Substitutions in a minibinder against a Thioclava HPt domain

The surface that the binder covered on this HPt domain-containing protein from Thioclava was largely helical, with a strip of exposed leucines and alanines beside an acidic patch near the C-terminal end of the sequence. The binder was a 69-residue miniprotein that met this surface with two helices.

Target sequence: MVNVQTENHGVNLVIAQIRRDFVASLLQRSLTLEALKLAAAAAQDKDQAVFEIGAMAHKIAGVAGTLGFDRLSEISLALDTLIGPAGGGNHATTESWTKVQDLVETLLDEMEALMDQADS

Starting binder: SSEIAIALIKFLRRRIKKLEDKLAKIKAKLKSANSEEQKRKYKKALKKINSQIKFLKKQMDKQIEELKA

A model of the two together, with the target as the first chain:
Amino acid sequence: MVNVQTENHGVNLVIAQIRRDFVASLLQRSLTLEALKLAAAAAQDKDQAVFEIGAMAHKIAGVAGTLGFDRLSEISLALDTLIGPAGGGNHATTESWTKVQDLVETLLDEMEALMDQADS
Amino acid sequence: SSEIAIALIKFLRRRIKKLEDKLAKIKAKLKSANSEEQKRKYKKALKKINSQIKFLKKQMDKQIEELKA
């Protein structure tokens, strides 16, 4: 028979560890995102890089929301929504790329903030 | 391509610098720690940060090698 208070403590510890593991994963994800941003900025045809940015944003938004990283989830969702399900198609213009780039920078800043807080 | 590698090296150097600064702060906290629990906490944090620095330095070396190619 499991004491309810003891069981809730154990579940909270597991959730806390999953949250820490997710924040640790942001190190590699931020490197990948920076590389995609730079590749997209340099490319005349940005479709593939922007598609990959959108795929990453989509995954982060779902996991972050589930784990209670609300600001990270909100930024990621905004980026995912901006890019859309198909990815890339309308991002040839300076204005549309500027919007994507701004959200990517905001996302990178939030990822860095979370990693900085976790390492304290 | 060379521009991308250089930009990535700059990003990696900035992130490594932040981690090295945090490492120094945690080393100072460990030095002034009063309990075995605090010491254990700070030693665990040091190990994690050192691993992250090692990972980023490895990625930076890869970018430097790409510049040489």
């Amino acid at each position: 028979m499991v004491n309810v208070q003891t069981e809730n403590h154990g579940v909270n510890l597991v959730i806390a560890q999953i949250r820490r593991d997710f924040v640790a994963s942001l190190l590699q994800r931020s490197l990948t995102l920076e590389a995609l941003k730079l590749a997209a900025a340099a490319a005349q045809d940005k479709d593939q890089a922007v598609f990959e940015i959108g795929a990453m944003a989509h995954k982060i938004a779902g996991v972050a929301g589930t784990l209670g990283f609300d600001r990270l989830s909100e930024i990621s969702l905004a980026l995912d929504t901006l890019i859309g399900p198909a990815g890339g198609g309308n991002h040839a213009t300076t204005e549309s790329w500027t919007k994507v780039q701004d959200l990517v920078e905001t996302l990178l800043d939030e990822m860095e903030a979370l990693m900085d807080q976790a390492d304290s | 391509s060379s521009e991308i590698a250089i930009a990535l090296i700059k990003f990696l150097r900035r992130r490594i610098k932040k981690l090295e600064d945090k490492l120094a702060k945690i080393k100072a906290k460990l030095k002034s720690a009063n309990s075995e629990e605090q010491k254990r906490k700070y030693k665990k944090a040091l190990k994690k940060i050192n691993s992250q620095i090692k990972f980023l330095k490895k990625q930076m070396d890869k970018q430097i090698e790409e510049l040489k190619a």

All structures and binding outcomes here were predicted from models of the interface, and none was measured.

At the start, Ile4, Ala7, Leu8, Phe11 and Leu12 on the binder's first helix covered the stretch from target Leu31 to Leu38. Further along, binder Arg14, Arg15, Lys18 and Lys22 faced the acidic patch of target Glu112, Asp116 and Asp119. From the second helix, binder Lys48 also reached that patch, while Gln52, Phe55, Leu56 and Gln59 lay over target Leu27, Gln28 and Leu31. Each candidate was made from the best design so far, the baseline, and compared with it.

The first candidate, L19I+Q59I, was predicted to bind more weakly. Binder Leu19 had only grazed target Asp119, while binder Gln59 had rested on target Leu31. Isoleucine might seem a natural partner for leucine, but the candidate could not be placed reliably on the target, and neither substitution could be singled out.

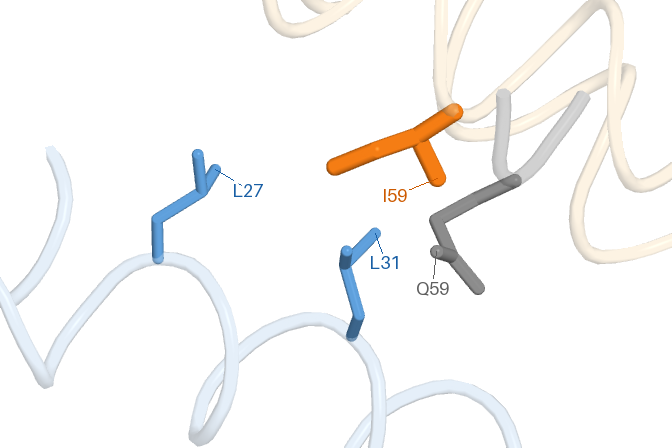
Q59I beside target Leu27 and Leu31, with the old side chain in gray, the new one in orange and target residues in blue. Only one of the repeated predictions is pictured each time, with dashes for its possible hydrogen bonds; the description keeps to bonds found in a majority of the models.

A7L+F11D was expected to reduce affinity. Binder Ala7 had touched target Leu38, and binder Phe11 had lain across target Leu31 and Glu34. No dependable arrangement emerged. An aspartate would plausibly uncover the leucine and repel the glutamate, although crowding at position 7 could also have contributed.

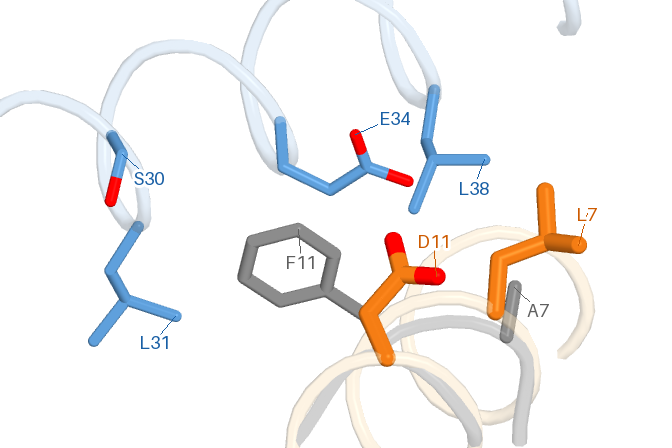
A7L+F11D overlaid on the baseline pose, with target Ser30, Leu31, Glu34 and Leu38.

Q52G gave a predicted weaker binder, with no settled position on the target. Binder Gln52 had leaned on target Leu27. Glycine has no side chain to offer there and tends to loosen a helix, and either effect could explain the loss.

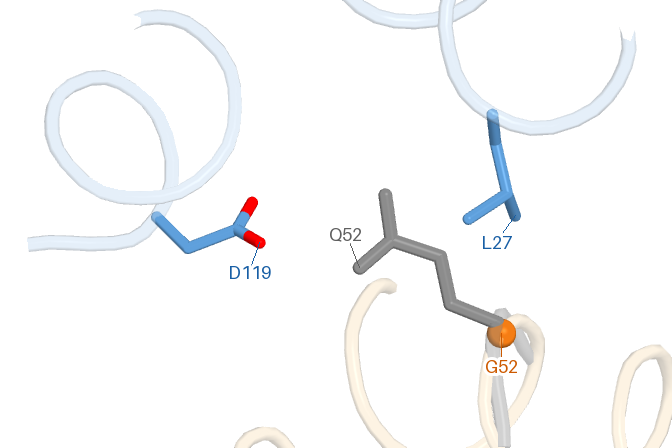
Q52G overlaid on the baseline pose, with target Leu27 and Asp119.

R14E+R15H was expected to reduce affinity sharply. Both binder arginines had formed salt bridges to target Glu112, and binder Arg15 had also reached target Asp116 and Met115. The new contacts were uncertain, but trading two positive charges for an acid and a mostly neutral histidine probably suited the acidic patch poorly.

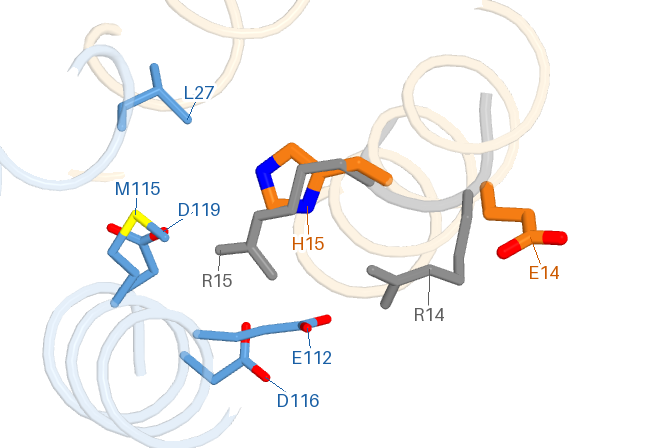
R14E+R15H overlaid on the baseline pose, with target Leu27, Glu112, Met115, Asp116 and Asp119.

F55W was expected to enhance affinity greatly. On the second helix, binder Phe55 had covered target Leu27 and Gln28, and tryptophan kept both while extending to Leu31. The larger ring probably buried more of the leucine strip. Elsewhere, binder Phe11 gained contact with target Ser30, binder Arg15 reached target Leu27, and binder Lys22 added a hydrogen bond to the backbone of target Met115. This candidate became the baseline.

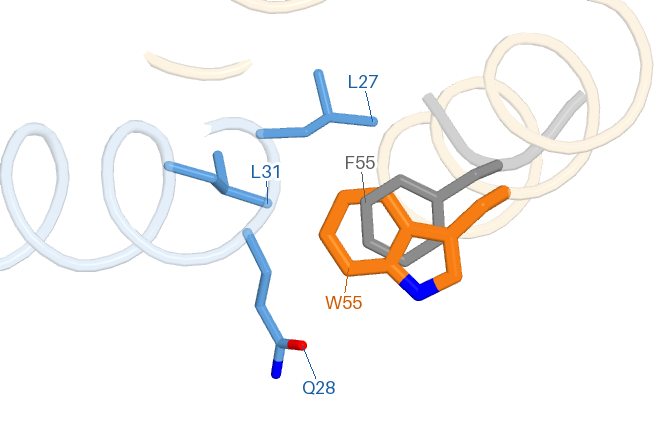
F55W with target Leu27, Gln28 and Leu31.

With L8E, the binder was predicted to bind much more weakly. Binder Leu8 had nestled among target Glu34, Ala35 and Leu38. The model gave no trustworthy complex, plausibly because a carboxylate would have to shed water in a largely nonpolar site next to another acid.

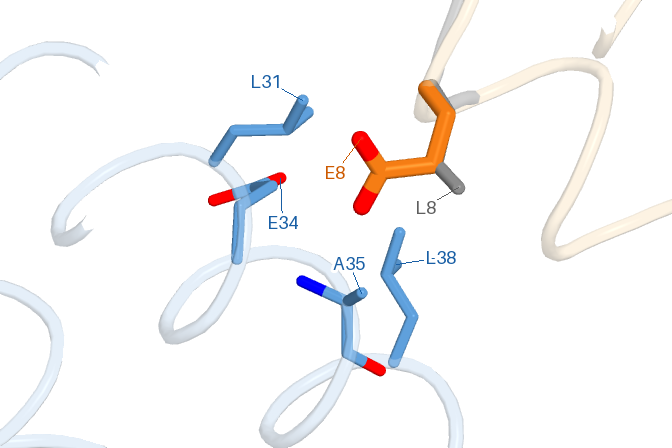
L8E overlaid on the baseline pose, with target Leu31, Glu34, Ala35 and Leu38.

The K22Y candidate was expected to be a far weaker binder. Binder Lys22 had donated hydrogen bonds to the backbone of target Met115, Asp116 and Ala118, at the end of a helix. A rigid aromatic ring may not have fitted there, although no reliable placement was available to confirm a clash.

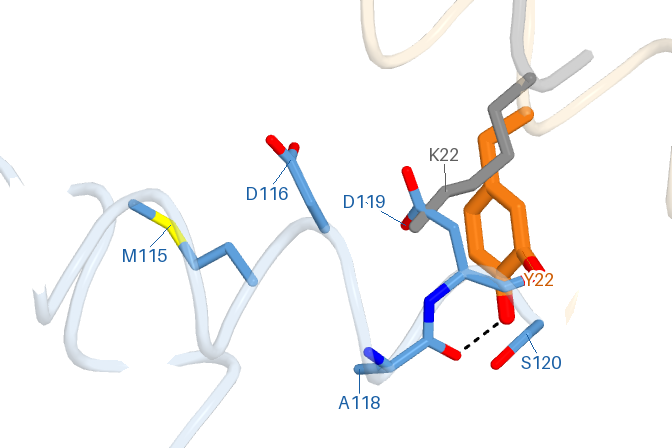
K22Y with target Met115, Asp116, Ala118, Asp119 and Ser120.

A7G+K22A was predicted to bind more tightly. Binder Gly7 now only brushed target Leu38, and binder Ala22 gave up the lysine's hydrogen bonds for a glancing contact with target Asp119. Meanwhile, binder Ile4 gained target Ala39. These contacts did not readily explain the improvement, though smaller side chains may have let the first helix settle better. Neither substitution was tested alone, and both joined F55W in the baseline.

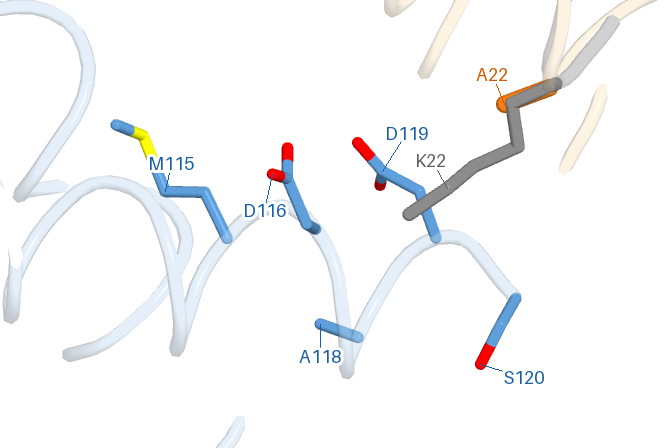
K22A with target Met115, Asp116, Ala118, Asp119 and Ser120.

For F11M+R14Q, the prediction was much weaker binding. Binder Phe11 had spanned target Ser30, Leu31 and Glu34, and binder Arg14 had paired with target Glu112. The candidate found no convincing orientation. Loss of the flat ring, the positive charge or both could have been responsible.

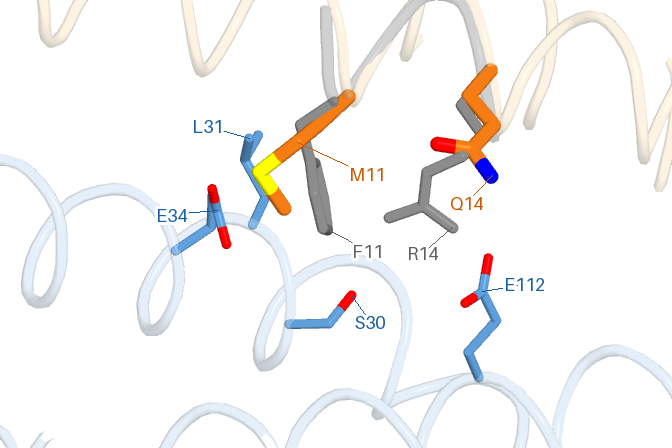
F11M+R14Q overlaid on the baseline pose, with target Ser30, Leu31, Glu34 and Glu112.

R14P was expected to reduce affinity severely, and it left the binding mode unresolved. Besides removing the salt bridge to target Glu112, it put a residue with no backbone amide hydrogen into the middle of the binder's first helix, probably distorting it.

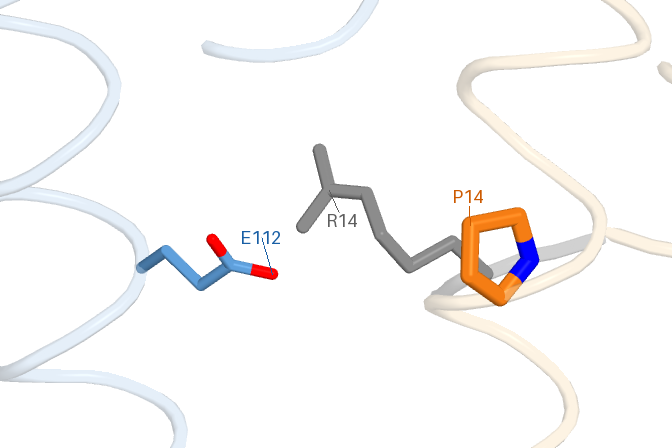
R14P overlaid on the baseline pose, with target Glu112.

R15H alone was expected to leave affinity about the same. Binder Arg15 had touched target Leu27 and Met115 and bridged to Glu112 and Asp116, whereas histidine simply rested against Glu112. Those salt bridges were apparently dispensable. This cast suspicion on R14E in the earlier pair, although the baseline had changed since then. Arg15 stayed in the binder.

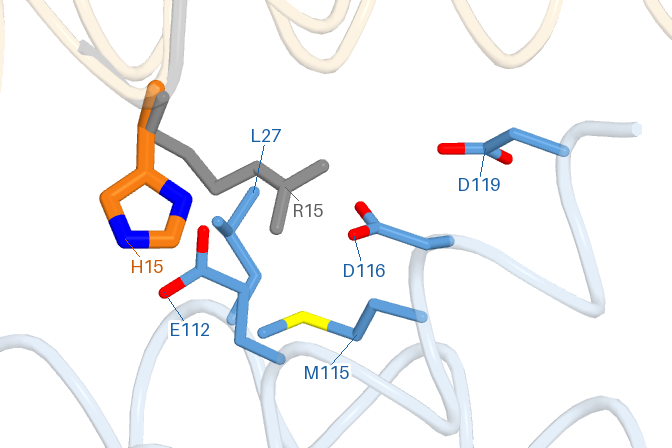
R15H with target Leu27, Glu112, Met115, Asp116 and Asp119.

I4V+R15H was predicted to bind about as tightly as the baseline. Binder Val4 held target Leu38 but lost Ala39, and binder His15 again lay against target Glu112. Even together, these reduced contacts seemed to cost little.

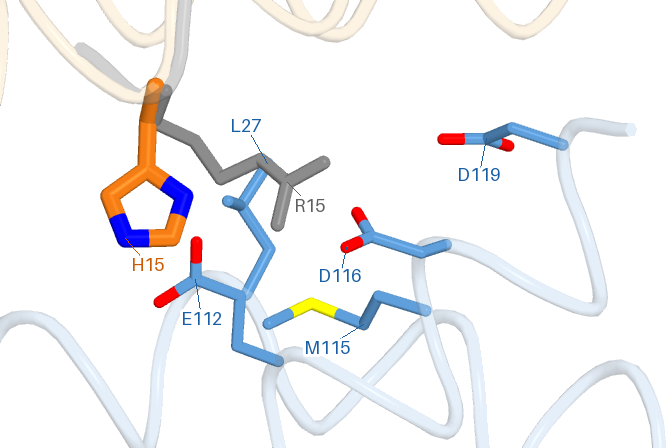
R15H, from I4V+R15H, with target Leu27, Glu112, Met115, Asp116 and Asp119.

I4V+E36G made no appreciable difference to predicted affinity. The valine kept its hold on target Leu38, and position 36, on the binder's second helix, had no persistent target contact as either glutamate or glycine. Binder Arg15 picked up a salt bridge to target Asp119 without evident benefit.

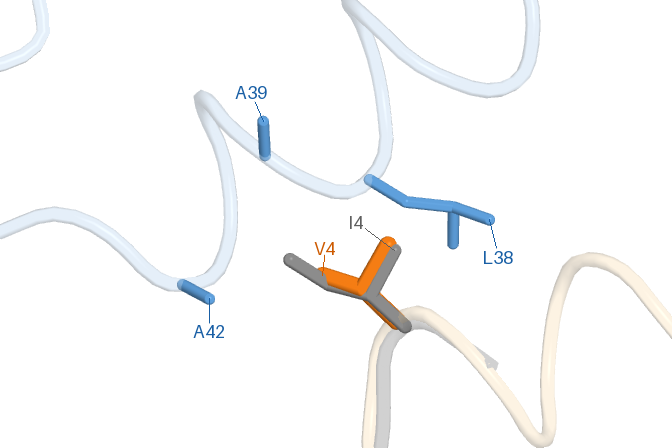
I4V, from I4V+E36G, with target Leu38, Ala39 and Ala42.

I4V+R14K was expected to be neither a stronger nor a weaker binder. Binder Val4 behaved as before, while Lys14 lost the arginine's salt bridge to target Glu112 and found no lasting replacement. That bridge therefore seemed unnecessary in itself, and the earlier losses involving position 14 may have reflected overall charge, helix geometry or the accompanying substitution.

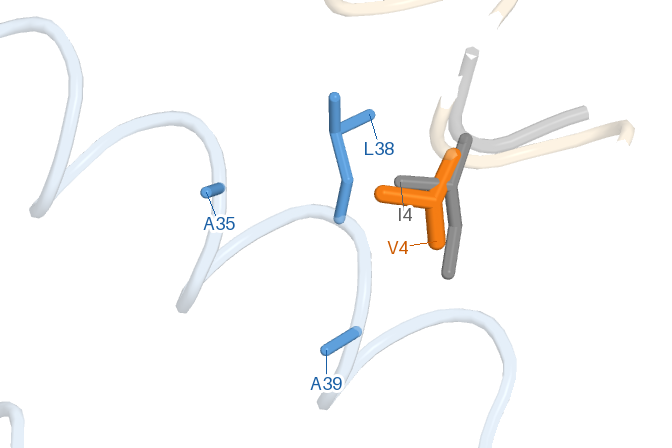
I4V, from I4V+R14K, with target Ala35, Leu38 and Ala39.

L12V+Q52A was predicted to bind far more weakly. Binder Leu12 and Gln52 had sat against target Leu31 and Leu27, respectively, and their shorter replacements scarcely reached those partners. The binder shifted, and its Arg14 lost the salt bridge to target Glu112. Reaching the leucines probably helped hold the binder in register, consistent with Q52G, though the two effects could not be separated.

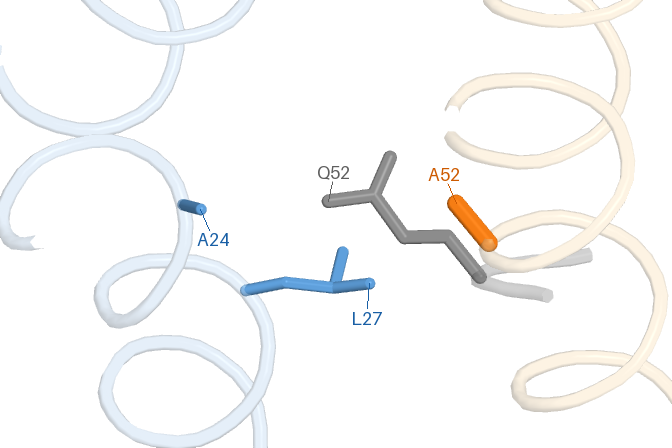
Q52A with target Ala24 and Leu27.

I4V by itself left expected affinity essentially unchanged. One carbon smaller than isoleucine, binder Val4 retained target Leu38 and let go of Ala39, suggesting that the alanine contact added little. The baseline kept isoleucine.

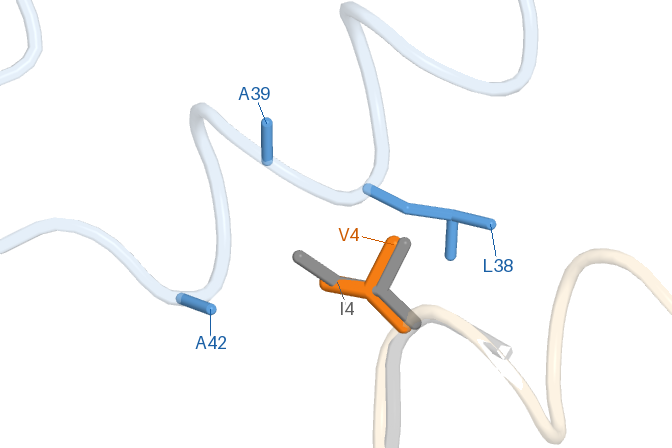
I4V with target Leu38, Ala39 and Ala42.

The best design overall carried A7G+K22A+F55W. It had a confidently modelled interface and was predicted to bind far more tightly than the starting binder.

Final binder: SSEIAIGLIKFLRRRIKKLEDALAKIKAKLKSANSEEQKRKYKKALKKINSQIKWLKKQMDKQIEELKA

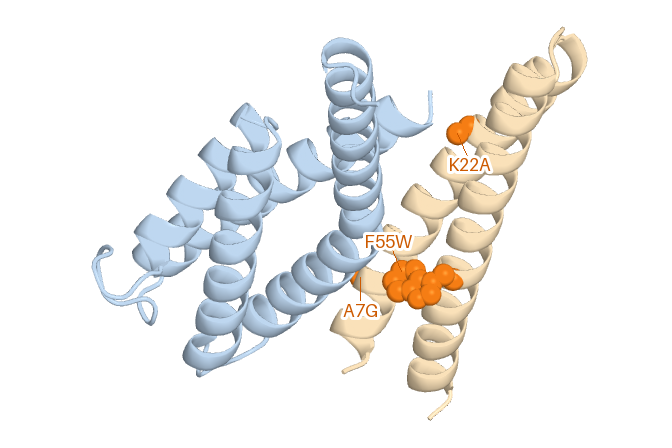
The final complex, with the target in pale blue, the binder in pale orange and the side chains that differ from the start as orange spheres.

The predictions favored thorough coverage of target Leu27, Leu31 and Leu38. The clearest gain came from tryptophan at binder position 55, supported by nonpolar Leu8 and by Gln52, which was long enough to reach the strip. Aromatic Phe11, Leu12 and Gln59 in the binder also seemed worth keeping, although each was changed only in a pair, and Leu56 was never varied. Either isoleucine or valine served at position 4, and small residues at 7 and 22 were favored together.

Opposite the acidic patch, the predictions favored a generally positive binder face over any particular salt bridge tested: arginine or lysine at 14, arginine or histidine at 15, and the unvaried Lys18. They argued against an acid at 8, proline at 14, tyrosine at 22 and glycine at 52 and, on the less direct evidence of paired substitutions, against acids at 11 or 14 and shortening 12 and 52 together.